User: Which surface of the target, a DUF7718 domain-containing protein from Chloroflexota, does this minibinder cover?

Target: MTEREFLIYLDPETRLCRYRHYHVSDGKEITEFRIQLEVLVKGEWYAVVRYDTAHGTPHRDILHPNGEQTKDWFEGYSVADVLTIGQSDIMENWPSYRDRFIKEMKK

Starting binder: MVVFEIDGRNWSDLTPEEKEEMINQGYFIEIEFIYKFLSYLERKGRLPEEDREDYEIAKRLVKRR

Folding the sequences together gives this model.
């Protein structure tokens, strides 16, 4: 079993938004992962959206500044499929996720 | 400049030889994501010129696999 982590700043000019990645592999197959979009606001990093395999079924958490979260479960999907879905979602939509989180902080 | 921290190391600070060795060490998922992300930036017209070498390296490494 191999554990790997990496981090990418999605906004290269400002470095206020980053993709954090963790996975476990048993060779060439991913058995566990946790990926999330993080945003820096007033000196603190906040997780905004997370895809992970905790609790045995892959799922997405939409995270809010007030500590609430919405869970969406990917029943019947393989671990690899949800990882691909989550990476694509974060890569394409991180500005919208950031803007929603910041707007919610101001309420 | 795009920053990729892999195992606490900034991938942009590695030599091309060190980047190639990471494929041999099994960092396929990491380098594939680097390629996908840099491809995304280029598609959007937002790839910084200083990151083009890393894009070409990542592209080559993904194709070689």
């Amino acid at each position: 079993m191999t554990e790997r982590e990496f981090l990418i700043y999605l906004d290269p000019e400002t470095r206020l938004c980053r993709y954090r990645h963790y996975h476990v592999s048993d060779g060439k197959e991913i058995t566990e992962f946790r990926i999330q979009l993080e945003v820096l606001v007033k000196g603190e990093w906040y997780a905004v959206v997370r895809y992970d395999t905790a609790h045995g079924t892959p799922h997405r958490d939409i995270l809010h500044p007030n500590g609430e979260q919405t869970k969406d479960w990917f029943e019947g999907y393989s671990v690899a499929d949800v990882l691909t879905i989550g990476q694509s979602d974060i890569m394409e939509n991180w500005p919208s996720y950031r803007d929603r989180f910041i707007k919610e902080m101001k309420k | 400049m795009v920053v990729f921290e892999i195992d606490g190391r900034n991938w942009s600070d590695l030599t091309p030889e060190e980047k190639e060795e990471m494929i041999n060490q099994g960092y396929f998922i990491e380098i594939e994501f680097i390629y996908k992300f840099l491809s995304y930036l280029e598609r959007k017209g937002r790839l910084p010129e200083e990151d083009r070498e890393d894009y070409e390296i990542a592209k080559r490494l993904v194709k070689r696999r």

Advisor: It covers an exposed strand edge and the largely hydrophobic patch beside it. The binder's strand pairs with target L7 and Y9, while its second helix lies across target F6, I8 and M91, with charged target R4 and E92 at the margins. All structures and binding changes here are computed, not measured. Each candidate is compared with the template, the best design so far.

User: What's the binding verdict on F33R+Y40H?

Advisor: Unfavorable: much weaker predicted binding. In the template, binder F33 nestles among target F6, I8, Y19, Q87 and M91, and binder Y40 rests on target M91 and E92. The candidate cannot be placed reliably. Burying a charge at position 33 is plausibly costly, though either mutation could contribute.

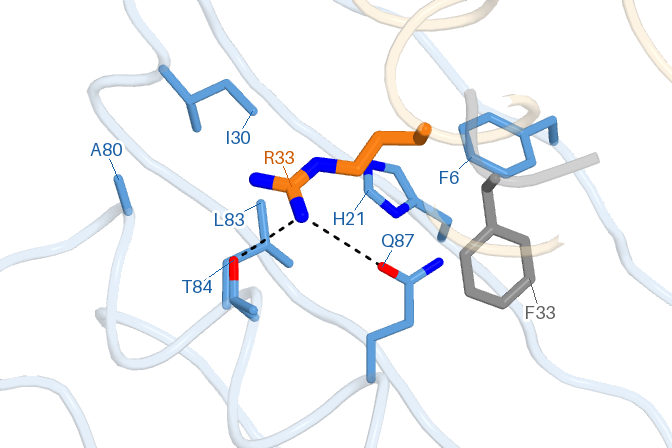
F33R near target F6, H21 and Q87, with the old side chain gray, the new one orange and target residues blue. Dashes in these pictures mark polar contacts in a single prediction; some don't hold up in repeat predictions, and the text doesn't count them.

User: Is binding better after F4W+Y40F, or not?

Advisor: It's predicted to be far worse. Binder F4 lies against target I8, and tryptophan adds bulk there, while Y40F removes a hydroxyl near target E92. No dependable bound arrangement emerges, so crowding at position 4 is only a guess.

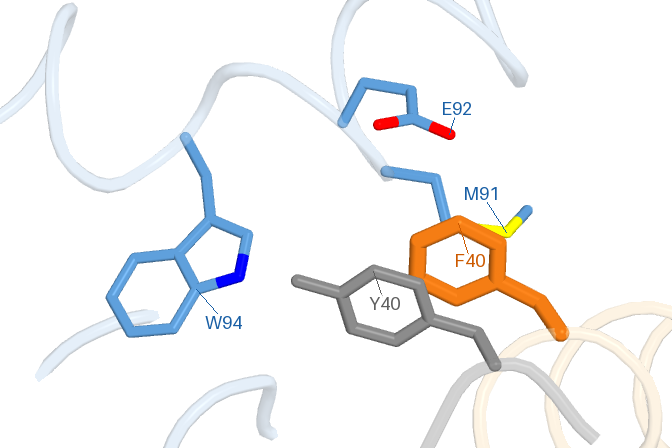
Y40F beside target M91, E92 and W94.

User: True or false: D7F+F33W binds less tightly than the template.

Advisor: True, and by a large predicted margin. Binder position 7 loses its backbone hydrogen bond with target E5. Binder W33 keeps the same neighbors as phenylalanine and adds a hydrogen bond to target Y19. The larger ring may fit poorly, or the loop mutation may be responsible.

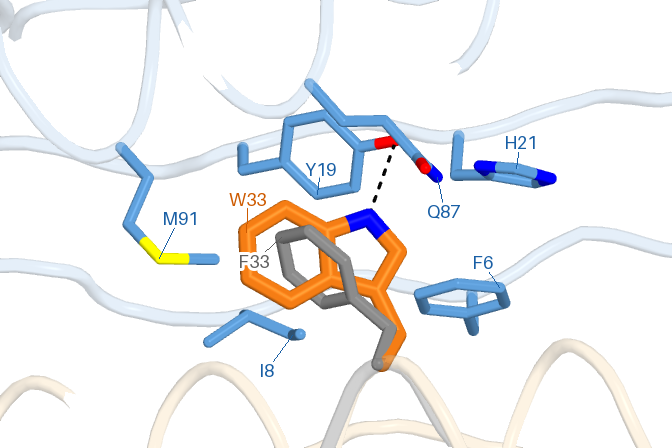
F33W among target F6, I8, Y19, Q87 and M91.

User: What's the verdict on F4V+R65Q?

Advisor: Favorable: stronger predicted binding, and this becomes the template. Binder V4 touches target I8 as phenylalanine does, and position 65 has no lasting contact either way. Valine's preference for strands may help. Elsewhere, binder V3 gains target R15, while binder E30 and F37 lose packing against target R4 and M91, respectively.

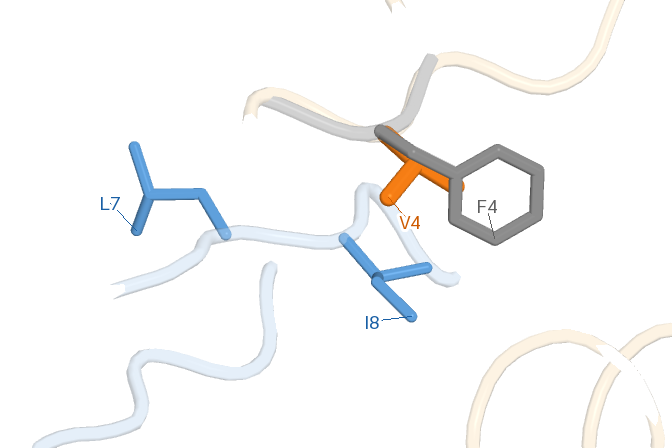
F4V beside target L7 and I8.

User: Does M1R+E5I improve binding, or not?

Advisor: Yes, the prediction is better, and both mutations join the template. Binder R1 gives up a backbone hydrogen bond to target R15 and only grazes that loop. Binder I5 keeps the backbone pairing with target L7. The contacts don't explain the gain, though isoleucine, branched close to the backbone, may steady the strand.

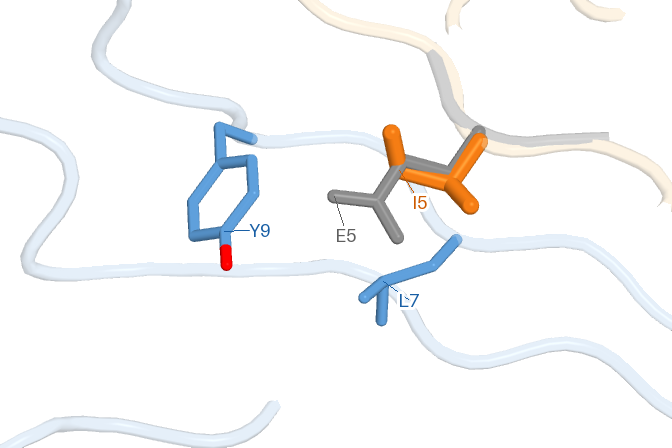
E5I beside target L7 and Y9.

User: True or false: V3A+I5N loosens binding.

Advisor: True; modelled binding is far weaker. Binder positions 3 and 5 leave target Y9 and L7 for a different stretch, with A3 pairing with target W73 and N5 meeting target T70 and D72. The salt bridge from binder E30 to target R4 also disappears. Removing two strand-favoring residues may undermine the original pairing.

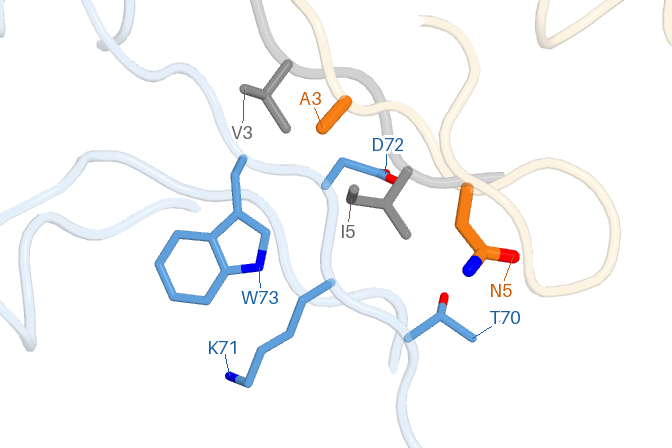
V3A+I5N near target T70, D72 and W73, with the old binder laid onto the new pose.

User: How does E18Q+Y55F come out?

Advisor: Indifferent: no real predicted change, so the template stays. These positions sit in the binder's first and third helices, and neither engages the target steadily before or after.

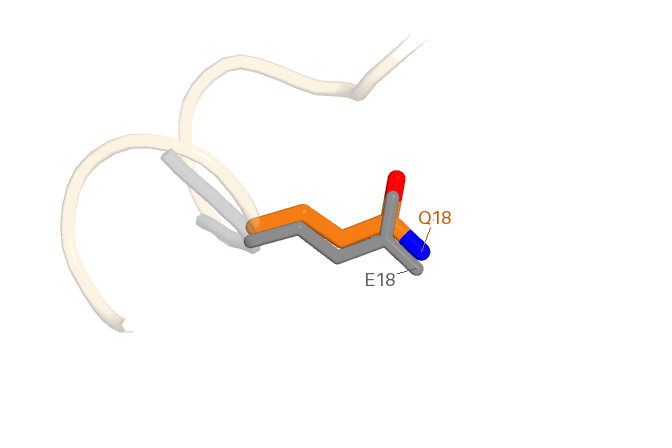
E18Q, with no target residue close enough to draw.

User: Is binding better after I6F+R46H, or not?

Advisor: No, it's computed to be much worse. Binder loop position 6 only brushes target E5 and F6 with either side chain. R46H removes the template's salt bridge to target E13, and binder V2 slips off target P12. This pair cannot separate the lost charge from the added ring.

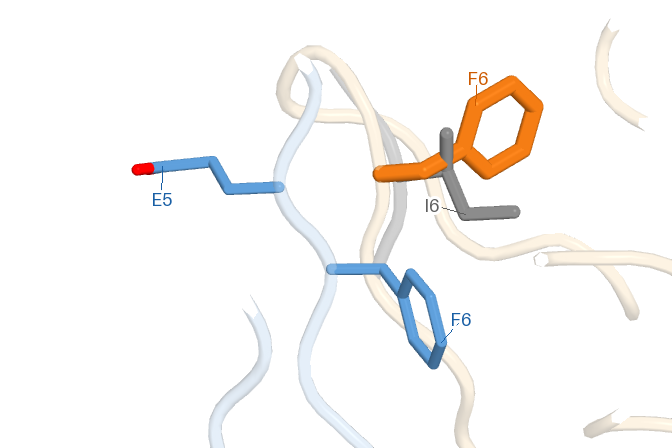
Binder I6F beside target E5 and F6.

User: True or false: I5N+K44Y binds less tightly than the template.

Advisor: True, it's predicted to bind less tightly. Binder N5 still pairs with target L7, although asparagine generally suits strands less well. K44Y ends a glancing contact with target E92, which also loses its packing with binder Y40 and its salt bridge with binder R43. Either region could account for the decline.

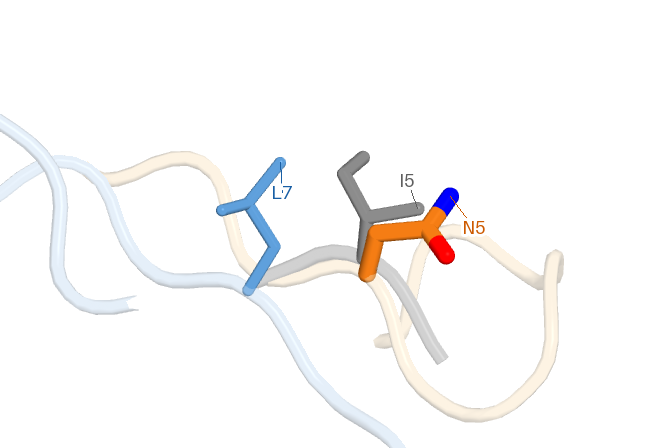
I5N beside target L7.

User: What's the binding verdict on Y27S+K36R?

Advisor: Unfavorable: a large predicted drop. Binder Y27 lies against target R4, which the small serine hardly reaches. On the second helix, binder R36 retains contact with target M91 and adds hydrogen bonds to target Q87 and S88. Aromatic rings pack well against arginine, so losing the tyrosine may outweigh those additions.

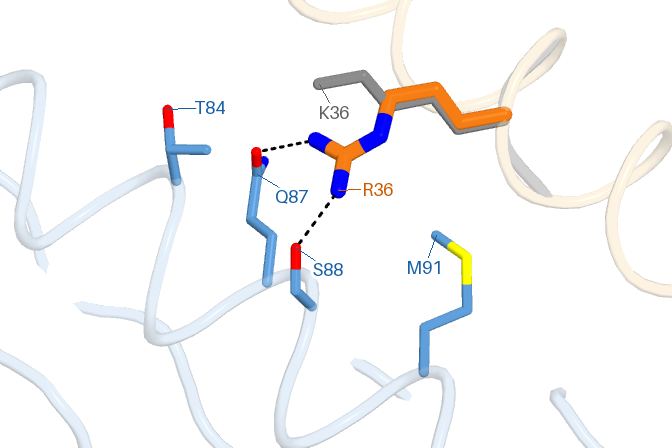
K36R near target Q87, S88 and M91.

User: Is V4M+I29V an improvement, or not?

Advisor: Not better; expected binding is about unchanged, and neither mutation is kept. Binder M4 still meets target I8, and binder V29 still sits against target H23 and I30, though binder K36 loses target M91. Both mutated sites appear to tolerate some variation among nonaromatic hydrophobic residues.

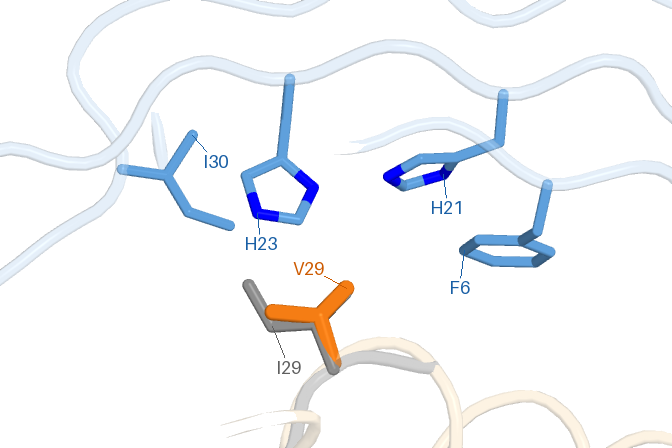
I29V near target F6, H21, H23 and I30.

User: True or false: V3Y+F37I weakens binding.

Advisor: True, greatly so in the prediction. Binder Y3 keeps its pairing with target Y9 and adds a hydrogen bond to target R15. Binder I37 keeps target I8 and L10 and reaches M91, while binder Y40 loses target E92. These contacts don't readily explain so large a fall.

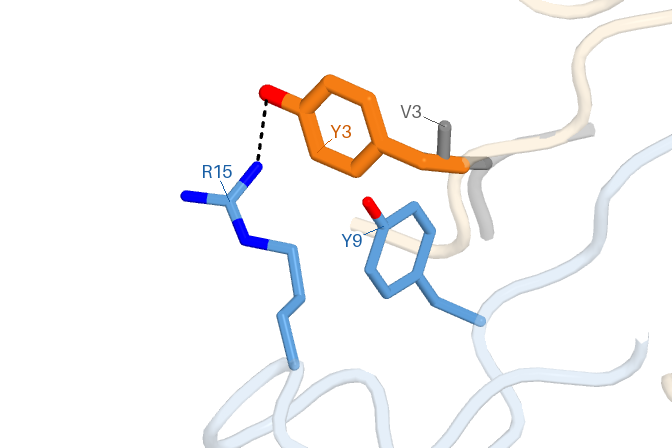
V3Y beside target Y9 and R15.

User: What's the verdict on I5M+Y27G?

Advisor: Unfavorable: weaker modelled binding. Binder M5 preserves the backbone bond with target L7, but binder G27 has no side chain to cover target R4, and binder V2 loses target P12. The missing ring is again a suspect, alongside the loss of branching at position 5.

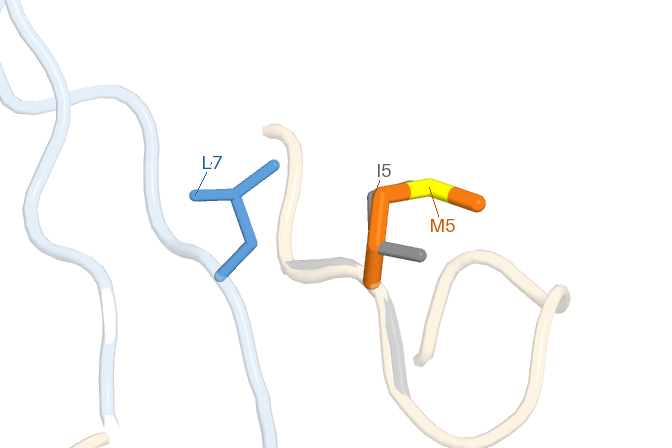
I5M beside target L7.

User: Is binding better after G26Y+Y27Q, or not?

Advisor: It's predicted to be far worse. The template holds target R4 with the backbones of binder Q25 and G26 and the ring of Y27. All those contacts vanish, and a new salt bridge from binder D7 to target R4 does not compensate. Glycine may permit a turn that tyrosine cannot easily adopt.

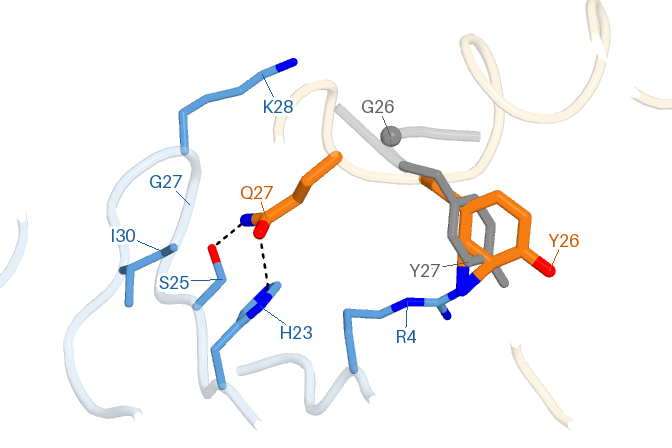
G26Y+Y27Q near target R4, H23 and I30.

User: True or false: R1M+R46K binds less tightly than the template.

Advisor: False; computed binding is roughly equal, and the template stands. Binder M1 regains the backbone bond to target R15, binder K46 lacks the salt bridge to target E13, and binder D7 pairs with target E5. That bridge seems dispensable or replaceable, which casts some suspicion on I6F in the earlier pair.

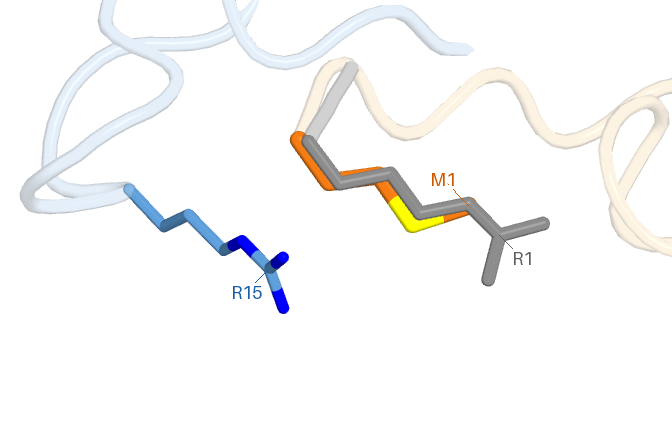
R1M beside target R15.

User: Where does R1E+Y27I land?

Advisor: Unfavorable: weaker predicted binding. Binder E1 makes a backbone hydrogen bond to target R15, which R1 only skims. Binder I27 still contacts target R4, but binder Q25 and G26 lose their hydrogen bonds to it, while binder D7 gains a salt bridge there. Tyrosine may help align the loop with that arginine.

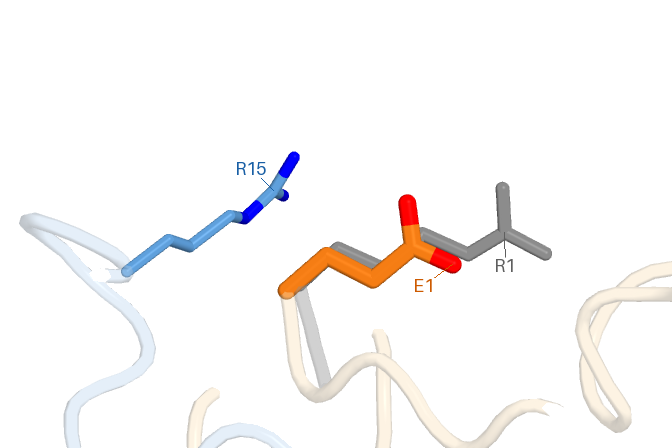
R1E beside target R15.

User: Does V3Q+Y40V bind better, or not?

Advisor: Not better; the prediction is about level, so neither is adopted. Binder Q3 maintains pairing and packing with target Y9 and touches target R15. Binder V40 keeps target E92 but loses M91. Binder F37 picks up that methionine, and binder K44 bonds to the backbone of target E92, possibly compensating.

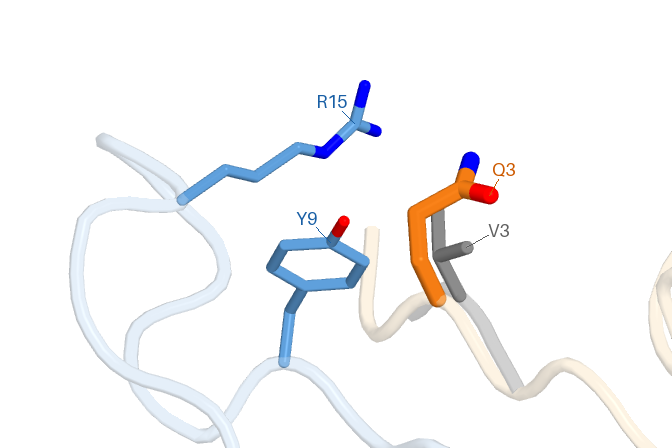
V3Q beside target Y9 and R15.

User: True or false: K36M+R43E binds less tightly than the template.

Advisor: True, weaker binding is expected. Binder M36 rests on target M91 just as lysine does. R43E removes the salt bridge to target E92, and binder Y40 loses that glutamate too. Repulsion between like charges is a reasonable explanation, though the reversal isn't tested alone.

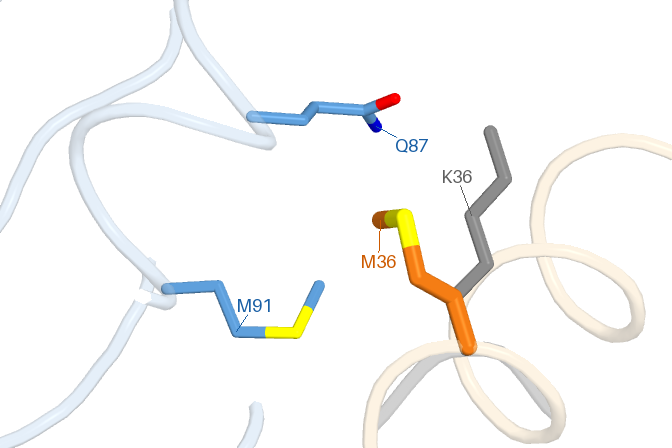
K36M beside target Q87 and M91.

User: Which design is best overall?

Advisor: The template carrying M1R+F4V+E5I+R65Q. Its predicted binding is far better than the starting binder's, and its interface is modelled with confidence.

Final binder: RVVVIIDGRNWSDLTPEEKEEMINQGYFIEIEFIYKFLSYLERKGRLPEEDREDYEIAKRLVKRQ

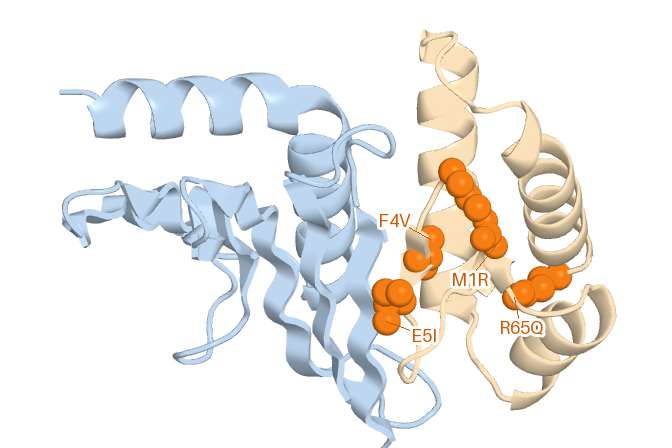
The final complex, with the target pale blue, the binder pale orange and the side chains that differ from the start as orange spheres.

User: What does this target want from a binder?

Advisor: The predictions favor a paired strand, a loop around target R4 and a helix covering the hydrophobic patch. Because the mutations come in pairs, preferences at single positions are inferences.

Binder positions 3 to 5 run along target L7 to Y9, and strand-favoring valine and isoleucine suit them. Glutamine at 3 and methionine at 4 appear tolerated. Candidates with alanine or tyrosine at 3, tryptophan at 4, or asparagine or methionine at 5 fare worse.

Around target R4, the predictions favor keeping binder G26 and Y27, with acidic E30 supplying a salt bridge. Every candidate that replaces Y27 declines.

On the binder's helix, they favor a modest hydrophobic side chain at 29 against target H23 and I30, phenylalanine at 33 and 37 over the patch around target I8, and a positive charge at 43 facing target E92. Binder position 40 seems not to need a ring.

The changes to avoid are charge or extra bulk at binder 33, an acid at 43, and new aromatic rings at loop positions 6, 7 and 26. Added hydrogen bonds are a poor guide here, since several candidates gain them while predicted binding falls sharply.